The target is a bacterial RidA family protein.

Target sequence: MIDTAKKEVIRPERGIHPLPWPYSHGIKVGNLLFIAGQVALDEELRLIGPGDAEAQARQTWKNIQTVVEAAGGKVTDVVRVTTYLADLADVDAIHKVRKEFFPSGDFPTATVVQAAKLGLPGLLLETEAFAIIGCS

Starting minibinder: SSNLWYNVVIRVRDGDKVTYHIFEYYEGDPEEEAAKKFIEENKDKIEKIFELVINKKTETFKGKFLYKKKN

The predicted pose of the binder on its target:
Amino acid sequence: MIDTAKKEVIRPERGIHPLPWPYSHGIKVGNLLFIAGQVALDEELRLIGPGDAEAQARQTWKNIQTVVEAAGGKVTDVVRVTTYLADLADVDAIHKVRKEFFPSGDFPTATVVQAAKLGLPGLLLETEAFAIIGCS
Amino acid sequence: SSNLWYNVVIRVRDGDKVTYHIFEYYEGDPEEEAAKKFIEENKDKIEKIFELVINKKTETFKGKFLYKKKN
Repeated sequence: MIDTAKKEVIRPERGIHPLPWPYSHGIKVGNLLFIAGQVALDEELRLIGPGDAEAQARQTWKNIQTVVEAAGGKVTDVVRVTTYLADLADVDAIHKVRKEFFPSGDFPTATVVQAAKLGLPGLLLETEAFAIIGCS
Repeated sequence: SSNLWYNVVIRVRDGDKVTYHIFEYYEGDPEEEAAKKFIEENKDKIEKIFELVINKKTETFKGKFLYKKKN
């Protein structure tokens, strides 16, 4: 029988930008965590790393980590990512940062694609993710 | 100007309940007046107001807290 767990909106109190848009950073159902696309914005909604895909990837993963931790997990609980790049030449930058966040080498499943345009000026990448809380 | 897009999010506390209210508009749109009215009607319950302004002509953006209740 499938569990009838209720939707829990994950709203981190600190460490991630406010949401002036109609979406949630995270939705948890049981131990399943859906993570909205994260971008290189800090707590004050400033763009981090203009022109620097590696710096943007690090801030993006910091934001993913904040959402996962607010849901009671750890970043290695992320099992799936999709990254939208402004330019596929930046794939090496996102790979480098992913290795930093998954030092054991147990990487999430992944997709990378080039997007025609991202949601705010200056963004070089956006990563959406799915975690299973407690699986790592 | 007509090139400035606003996203305003307002955190409201009513007892133990916290809700978030989002307004999106160009300057002068009816939703701008709705945001002002909402703020006035709920001002004793508002904890935070955050504003993001996107300048579509220059392709820049800036966010700031218009209000944060003291701890």

All structures and all changes in binding described here are computed predictions, and none has been checked by experiment.

What happens when the starting binder takes E24H in strand 2 and L52N in strand 3? The pair is predicted to impair binding, so the starting design stays. Binder Glu24 only grazes the target, whereas Leu52 rests against target Pro20, Trp21 and Leu45. The mutant has no reliable pose. Polar asparagine probably suits that greasy patch poorly, though the two swaps are not tested separately.

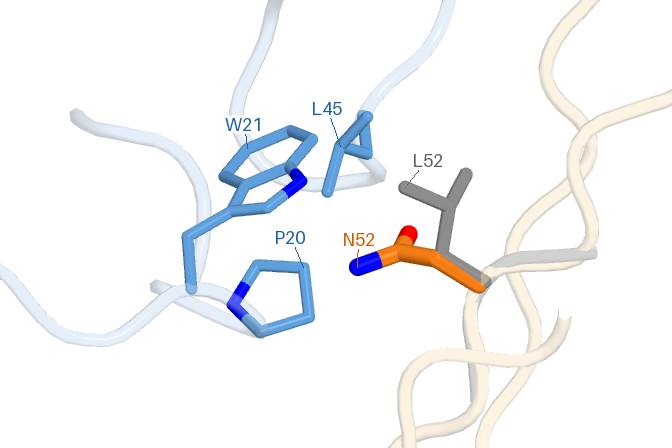
L52N overlaid on the earlier pose near target Pro20, Trp21 and Leu45, with the old side chain gray, the new one orange and target residues blue. The close-ups each come from a single predicted structure, whose polar contacts are dashed; the text goes by what most predictions agree on, which may be fewer bonds.

How does a mutant with E59S and F61M, both in strand 4, compare? Predicted binding is about the same, and neither swap is kept. Binder Glu59 touches target Pro121, while Ser59 touches Pro50. Phe61 covers target Leu41, Leu45, Leu120 and Pro121, while Met61 reaches Leu41 and Leu47. The pose also shifts: binder Trp5 gains Leu120 and Pro121, Asn7 moves its hydrogen bond from the Pro20 backbone to Trp21, and Val9 leaves Leu19. Gains and losses may cancel.

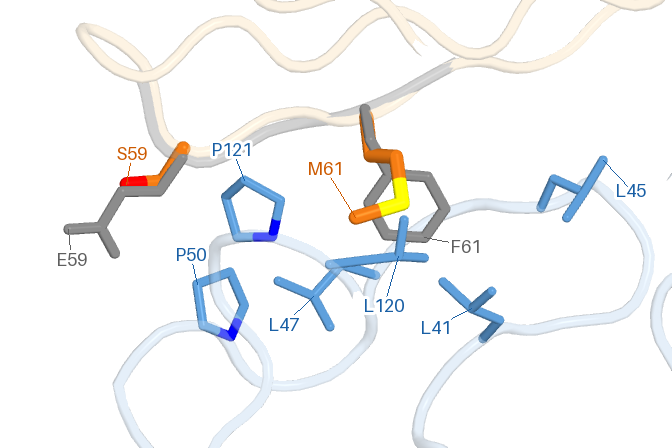
F61M and E59S, with the old binder overlaid on the new pose, near target Leu41, Leu45, Leu47, Pro50, Leu120 and Pro121.

What does F61Y do alone? It is predicted to improve binding, and this mutant becomes the best design so far. Tyrosine keeps the ring against target Leu41, Leu120 and Pro121, trades Leu45 for Leu47, and adds a hydroxyl that can account for a new hydrogen bond to the Pro121 backbone. The pose shifts with the same changes at binder Trp5, Asn7 and Val9 as in the previous mutant, so the advantage probably comes from tyrosine itself.

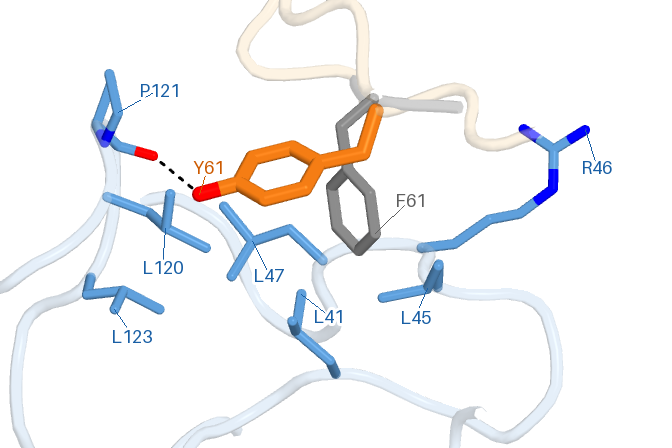
F61Y, with the old binder overlaid on the new pose, near target Leu41, Leu45, Leu47, Leu120 and Pro121.

With Tyr61 in place, what follows from I54V in strand 3? The swap is expected to help and is carried forward. Binder Ile54 touches target Leu120 and Pro121, while valine, one carbon smaller, touches only Pro121. Losing a contact does not explain the gain, although a shorter side chain might sit more comfortably against this loop.

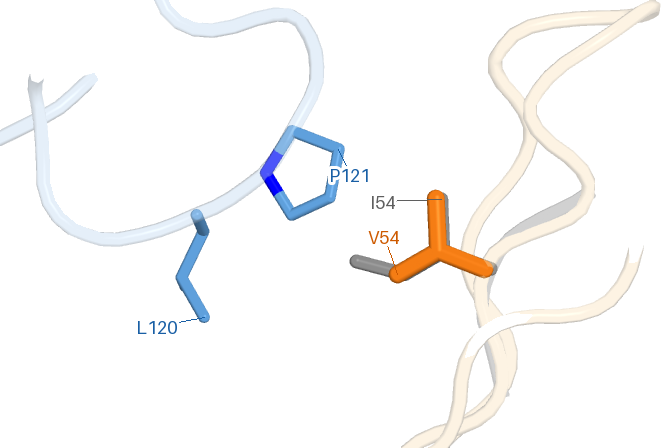
I54V beside target Leu120 and Pro121.

What is the effect of F50Y in strand 3 together with K56M in a binder loop? This mutant is predicted to bind worse and is set aside. Tyr50 lies on target Pro20 and Leu45 just as phenylalanine does, and Met56 keeps the lysine's contact with Pro121. Binder Leu52 even gains Leu45. The contacts do not account for the decline, and either swap could be responsible.

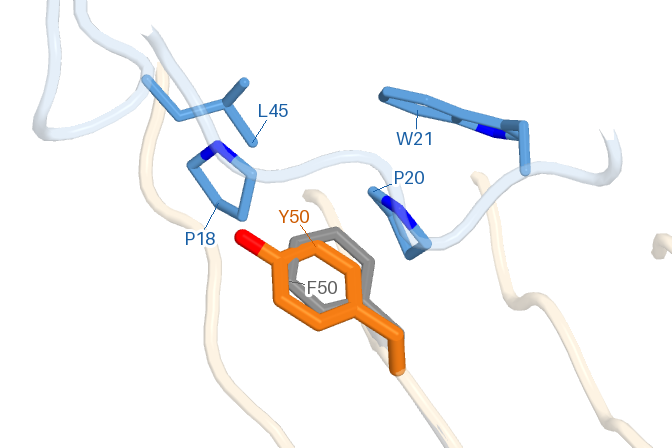
F50Y near target Pro18, Pro20, Trp21 and Leu45.

How does L52H fare in strand 3? It is expected to hurt badly. In the best design so far, binder Leu52 nestles against target Trp21 and Leu120, but with histidine no dependable pose emerges. Together with the earlier mutant carrying asparagine, this suggests that these nonpolar neighbours favor a hydrocarbon side chain over a polar one.

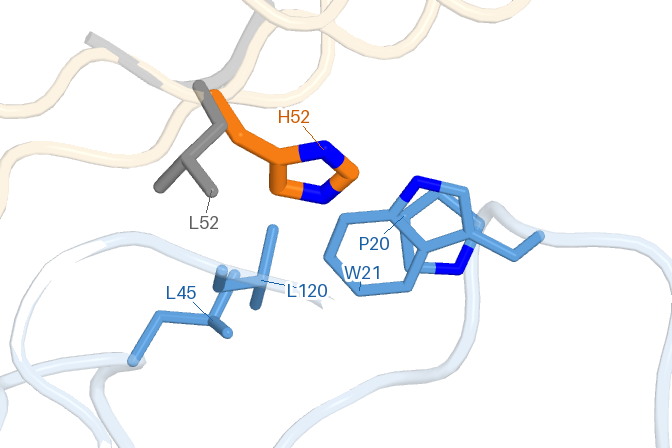
L52H overlaid on the earlier pose near target Pro20, Trp21, Leu45 and Leu120.

What comes of Y20I in strand 2? The swap is predicted to impair binding, so tyrosine stays. Both side chains touch target Pro22, and the mutant adds contacts from binder Val9 to Pro20 and from Phe50 to Trp21. The contacts alone leave the result unexplained, but a flat aromatic ring may stack on proline better than branched isoleucine can.

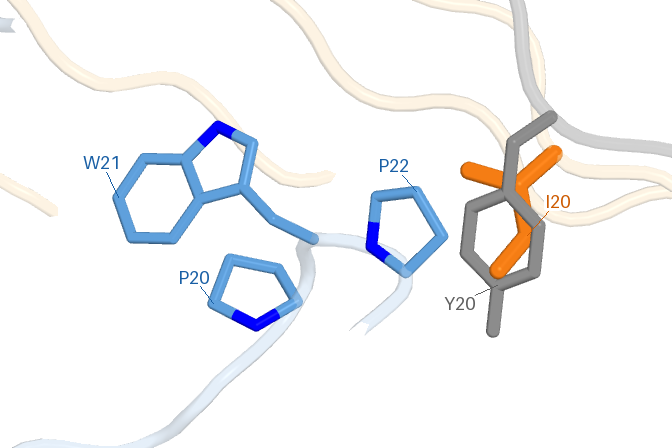
Y20I near target Pro20, Trp21 and Pro22.

What about V9L in strand 1? The mutant is predicted to bind far worse. Binder Val9 sits against target Trp21, and with leucine the binder cannot be placed with confidence. Both residues are hydrophobic, so shape is the likelier issue: leucine reaches farther and lacks the branch near the backbone that makes valine well suited to a strand.

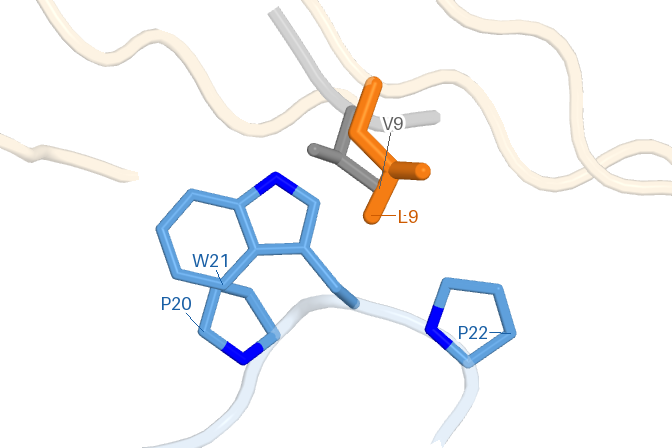
V9L near target Pro20, Trp21 and Pro22.

How does Y61I in strand 4 compare with the best design so far? It is expected to hurt and is not kept. Isoleucine still meets target Leu41 and Leu47, but loses Leu120, Pro121 and the backbone hydrogen bond, while binder Phe50 picks up Trp21. Tyrosine appears to bridge two target loops, of which the shorter isoleucine reaches only one.

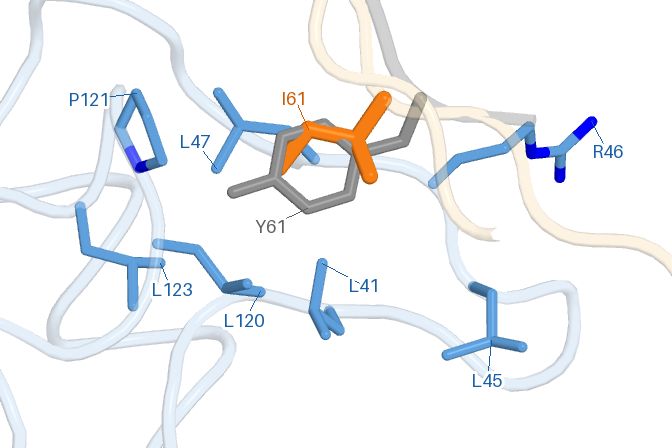
Y61I near target Leu41, Leu47, Leu120 and Pro121.

What happens with Y26D in strand 2 and E59F in strand 4? Together they are predicted to improve binding, and both join the best design so far. Binder position 26 has no lasting target contact with either residue. Glu59 touches only target Pro50, whereas Phe59 spreads across Leu47, Pro50, Pro121 and Gly122. Binder Tyr61 stops packing against Pro121 but keeps its hydrogen bond. Replacing a charge with a ring on this nonpolar surface plausibly helps, though neither swap is tested alone.

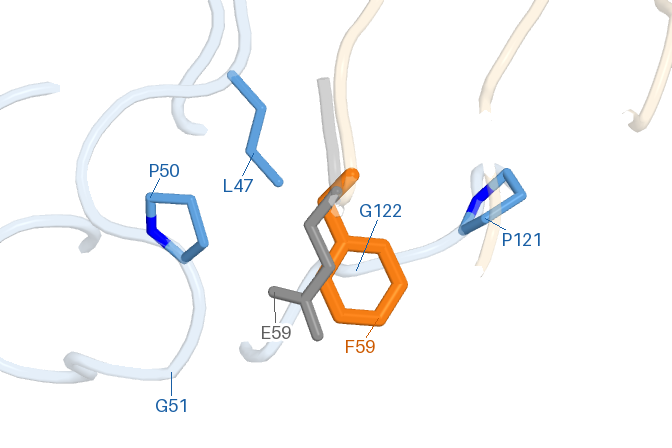
E59F near target Leu47, Pro50, Pro121 and Gly122.

What does Y61G do to this design? A large loss of binding is predicted, and tyrosine is retained. Glycine has no side chain to lay against target Leu41, Leu47 and Leu120 or to hydrogen-bond with the Pro121 backbone, and the mutant yields no trustworthy pose. Its flexibility may also loosen strand 4.

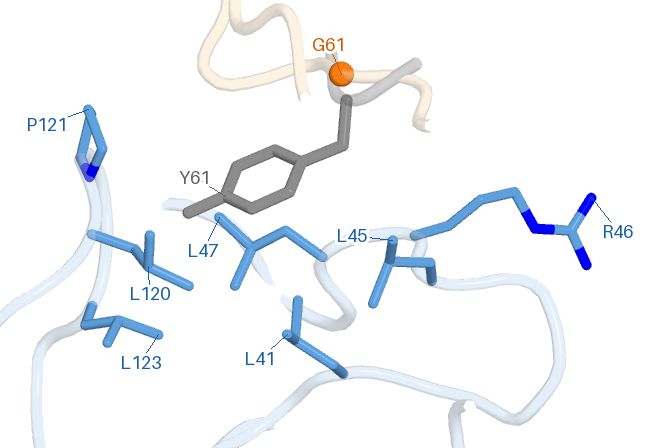
Y61G overlaid on the earlier pose near target Leu41, Leu47, Leu120 and Pro121.

How does the binder respond to N7V in strand 1? It is predicted to bind worse, so asparagine remains. Binder Asn7 both leans on target Trp21 and forms a hydrogen bond with it. Valine preserves the packing but has no polar group to continue that bond, which is the likely cost.

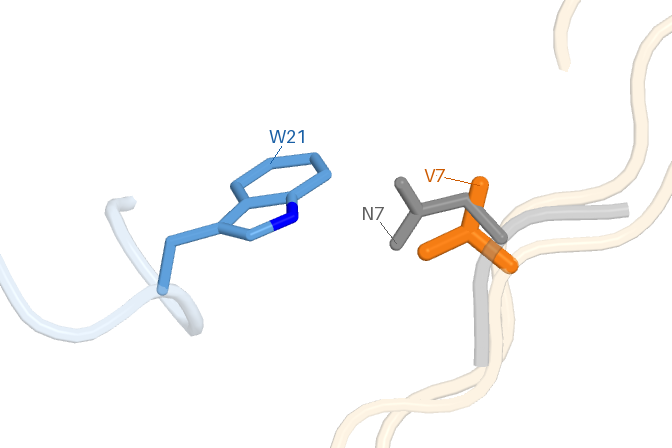
N7V beside target Trp21.

What results from V9M in strand 1 plus K56G in a binder loop? The combination is expected to hurt severely and is dropped. Binder Val9 rests on target Trp21 and Lys56 on Pro121, but the mutant has no convincing pose. Methionine, like leucine, may be too long for position 9, while glycine removes the side chain at 56. Their shares of the loss cannot be separated.

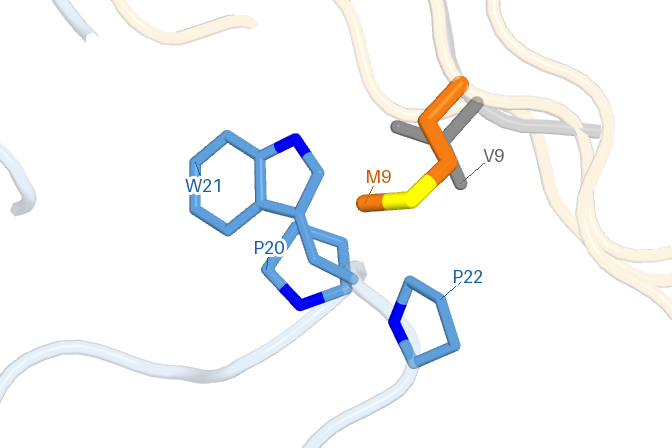
V9M overlaid on the earlier pose near target Pro20, Trp21 and Pro22.

What is the effect of G63A in strand 4? Predicted binding hardly changes, and glycine stays. Binder Gly63 only brushes target Leu45, whereas alanine's methyl group settles against it, and binder Phe50 gains Trp21. There seems to be room for a methyl here, but the added contacts bring no clear benefit.

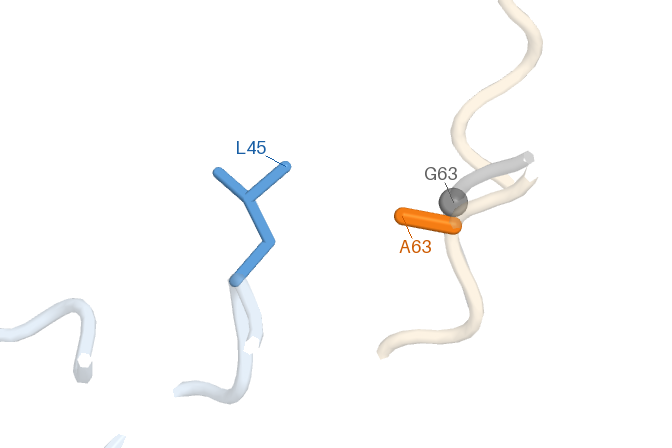
G63A beside target Leu45.

How does Y61W fare in strand 4? It is predicted to impair binding greatly and is not adopted. Tryptophan keeps target Leu41, Leu47 and Leu120 and adds Leu123, but the hydrogen bond to the Pro121 backbone disappears. Isoleucine also loses that bond in an earlier design, with a smaller penalty, so the bulk of the double ring may be a further problem.

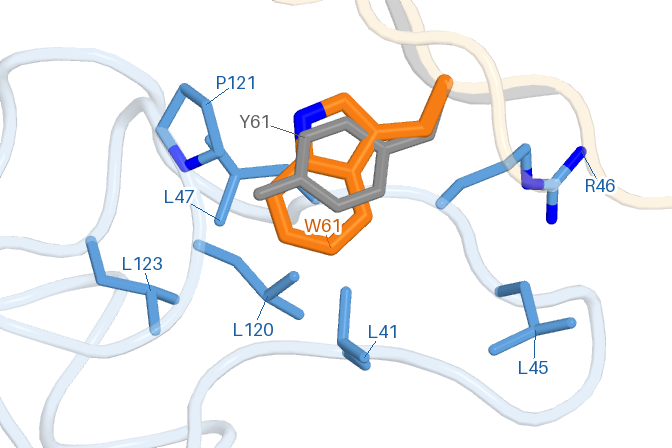
Y61W near target Leu41, Leu47, Leu120, Pro121 and Leu123.

What follows from Y20E in strand 2? This mutant is predicted to bind much worse and is not kept. Binder Tyr20 lies against target Pro22, and with glutamate the pose becomes uncertain. A charged group is probably a poor partner for proline's hydrocarbon ring, which would fit the milder decline with nonpolar isoleucine.

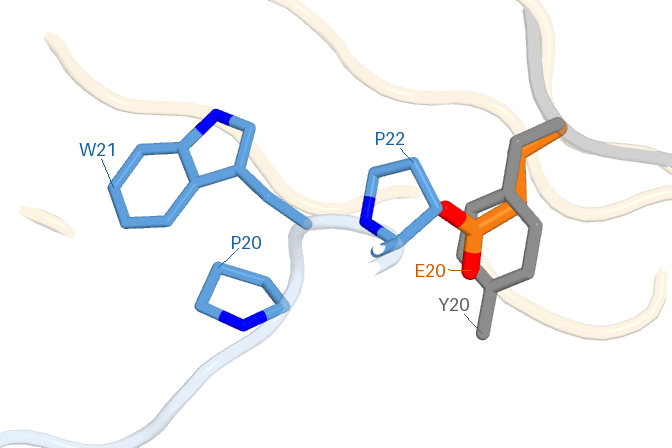
Y20E overlaid on the earlier pose near target Pro20, Trp21 and Pro22.

The best design overall carries Y26D, I54V, E59F and F61Y. It is predicted to bind far better than the starting design, and its interface is modelled with confidence.

Final sequence: SSNLWYNVVIRVRDGDKVTYHIFEYDEGDPEEEAAKKFIEENKDKIEKIFELVVNKKTFTYKGKFLYKKKN

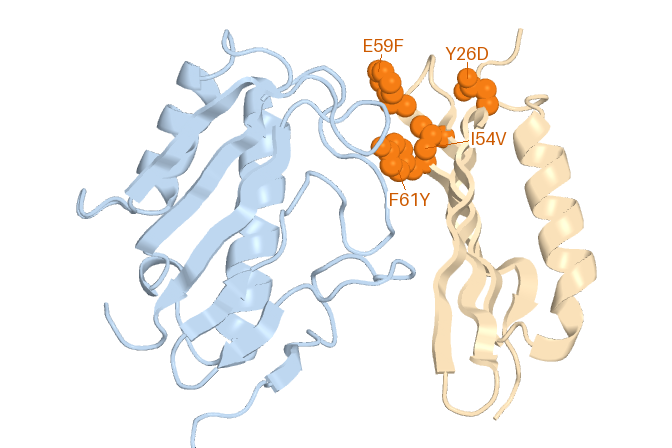
The whole final complex, with the target pale blue, the binder pale orange and the side chains that differ from the start as orange spheres.

The predictions favor a binder whose strands cover the target's largely nonpolar loops with well-fitted side chains and a few hydrogen bonds. At binder position 61 they favor tyrosine, which spans target Leu41, Leu47 and Leu120 and bonds to the Pro121 backbone. Phe59 covers the neighbouring surface around Pro50 and Pro121, though its apparent benefit is seen only alongside Asp26. Valine is preferred to isoleucine at 54, and binder Trp5 and Lys56 also touch Pro121.

Around target Trp21, the predictions favor a hydrogen-bonding asparagine at binder position 7, a compact valine at 9 and a nonpolar leucine at 52. Binder Tyr20 offers an aromatic face to target Pro22, which Ile22 also touches, while Phe50 covers Pro20 and Leu45. The predictions argue against polar residues at 52, a negative charge at 20, longer side chains at 9, and giving up the hydrogen bonds at 7 and 61. Extra contacts alone are no guarantee of better predicted binding.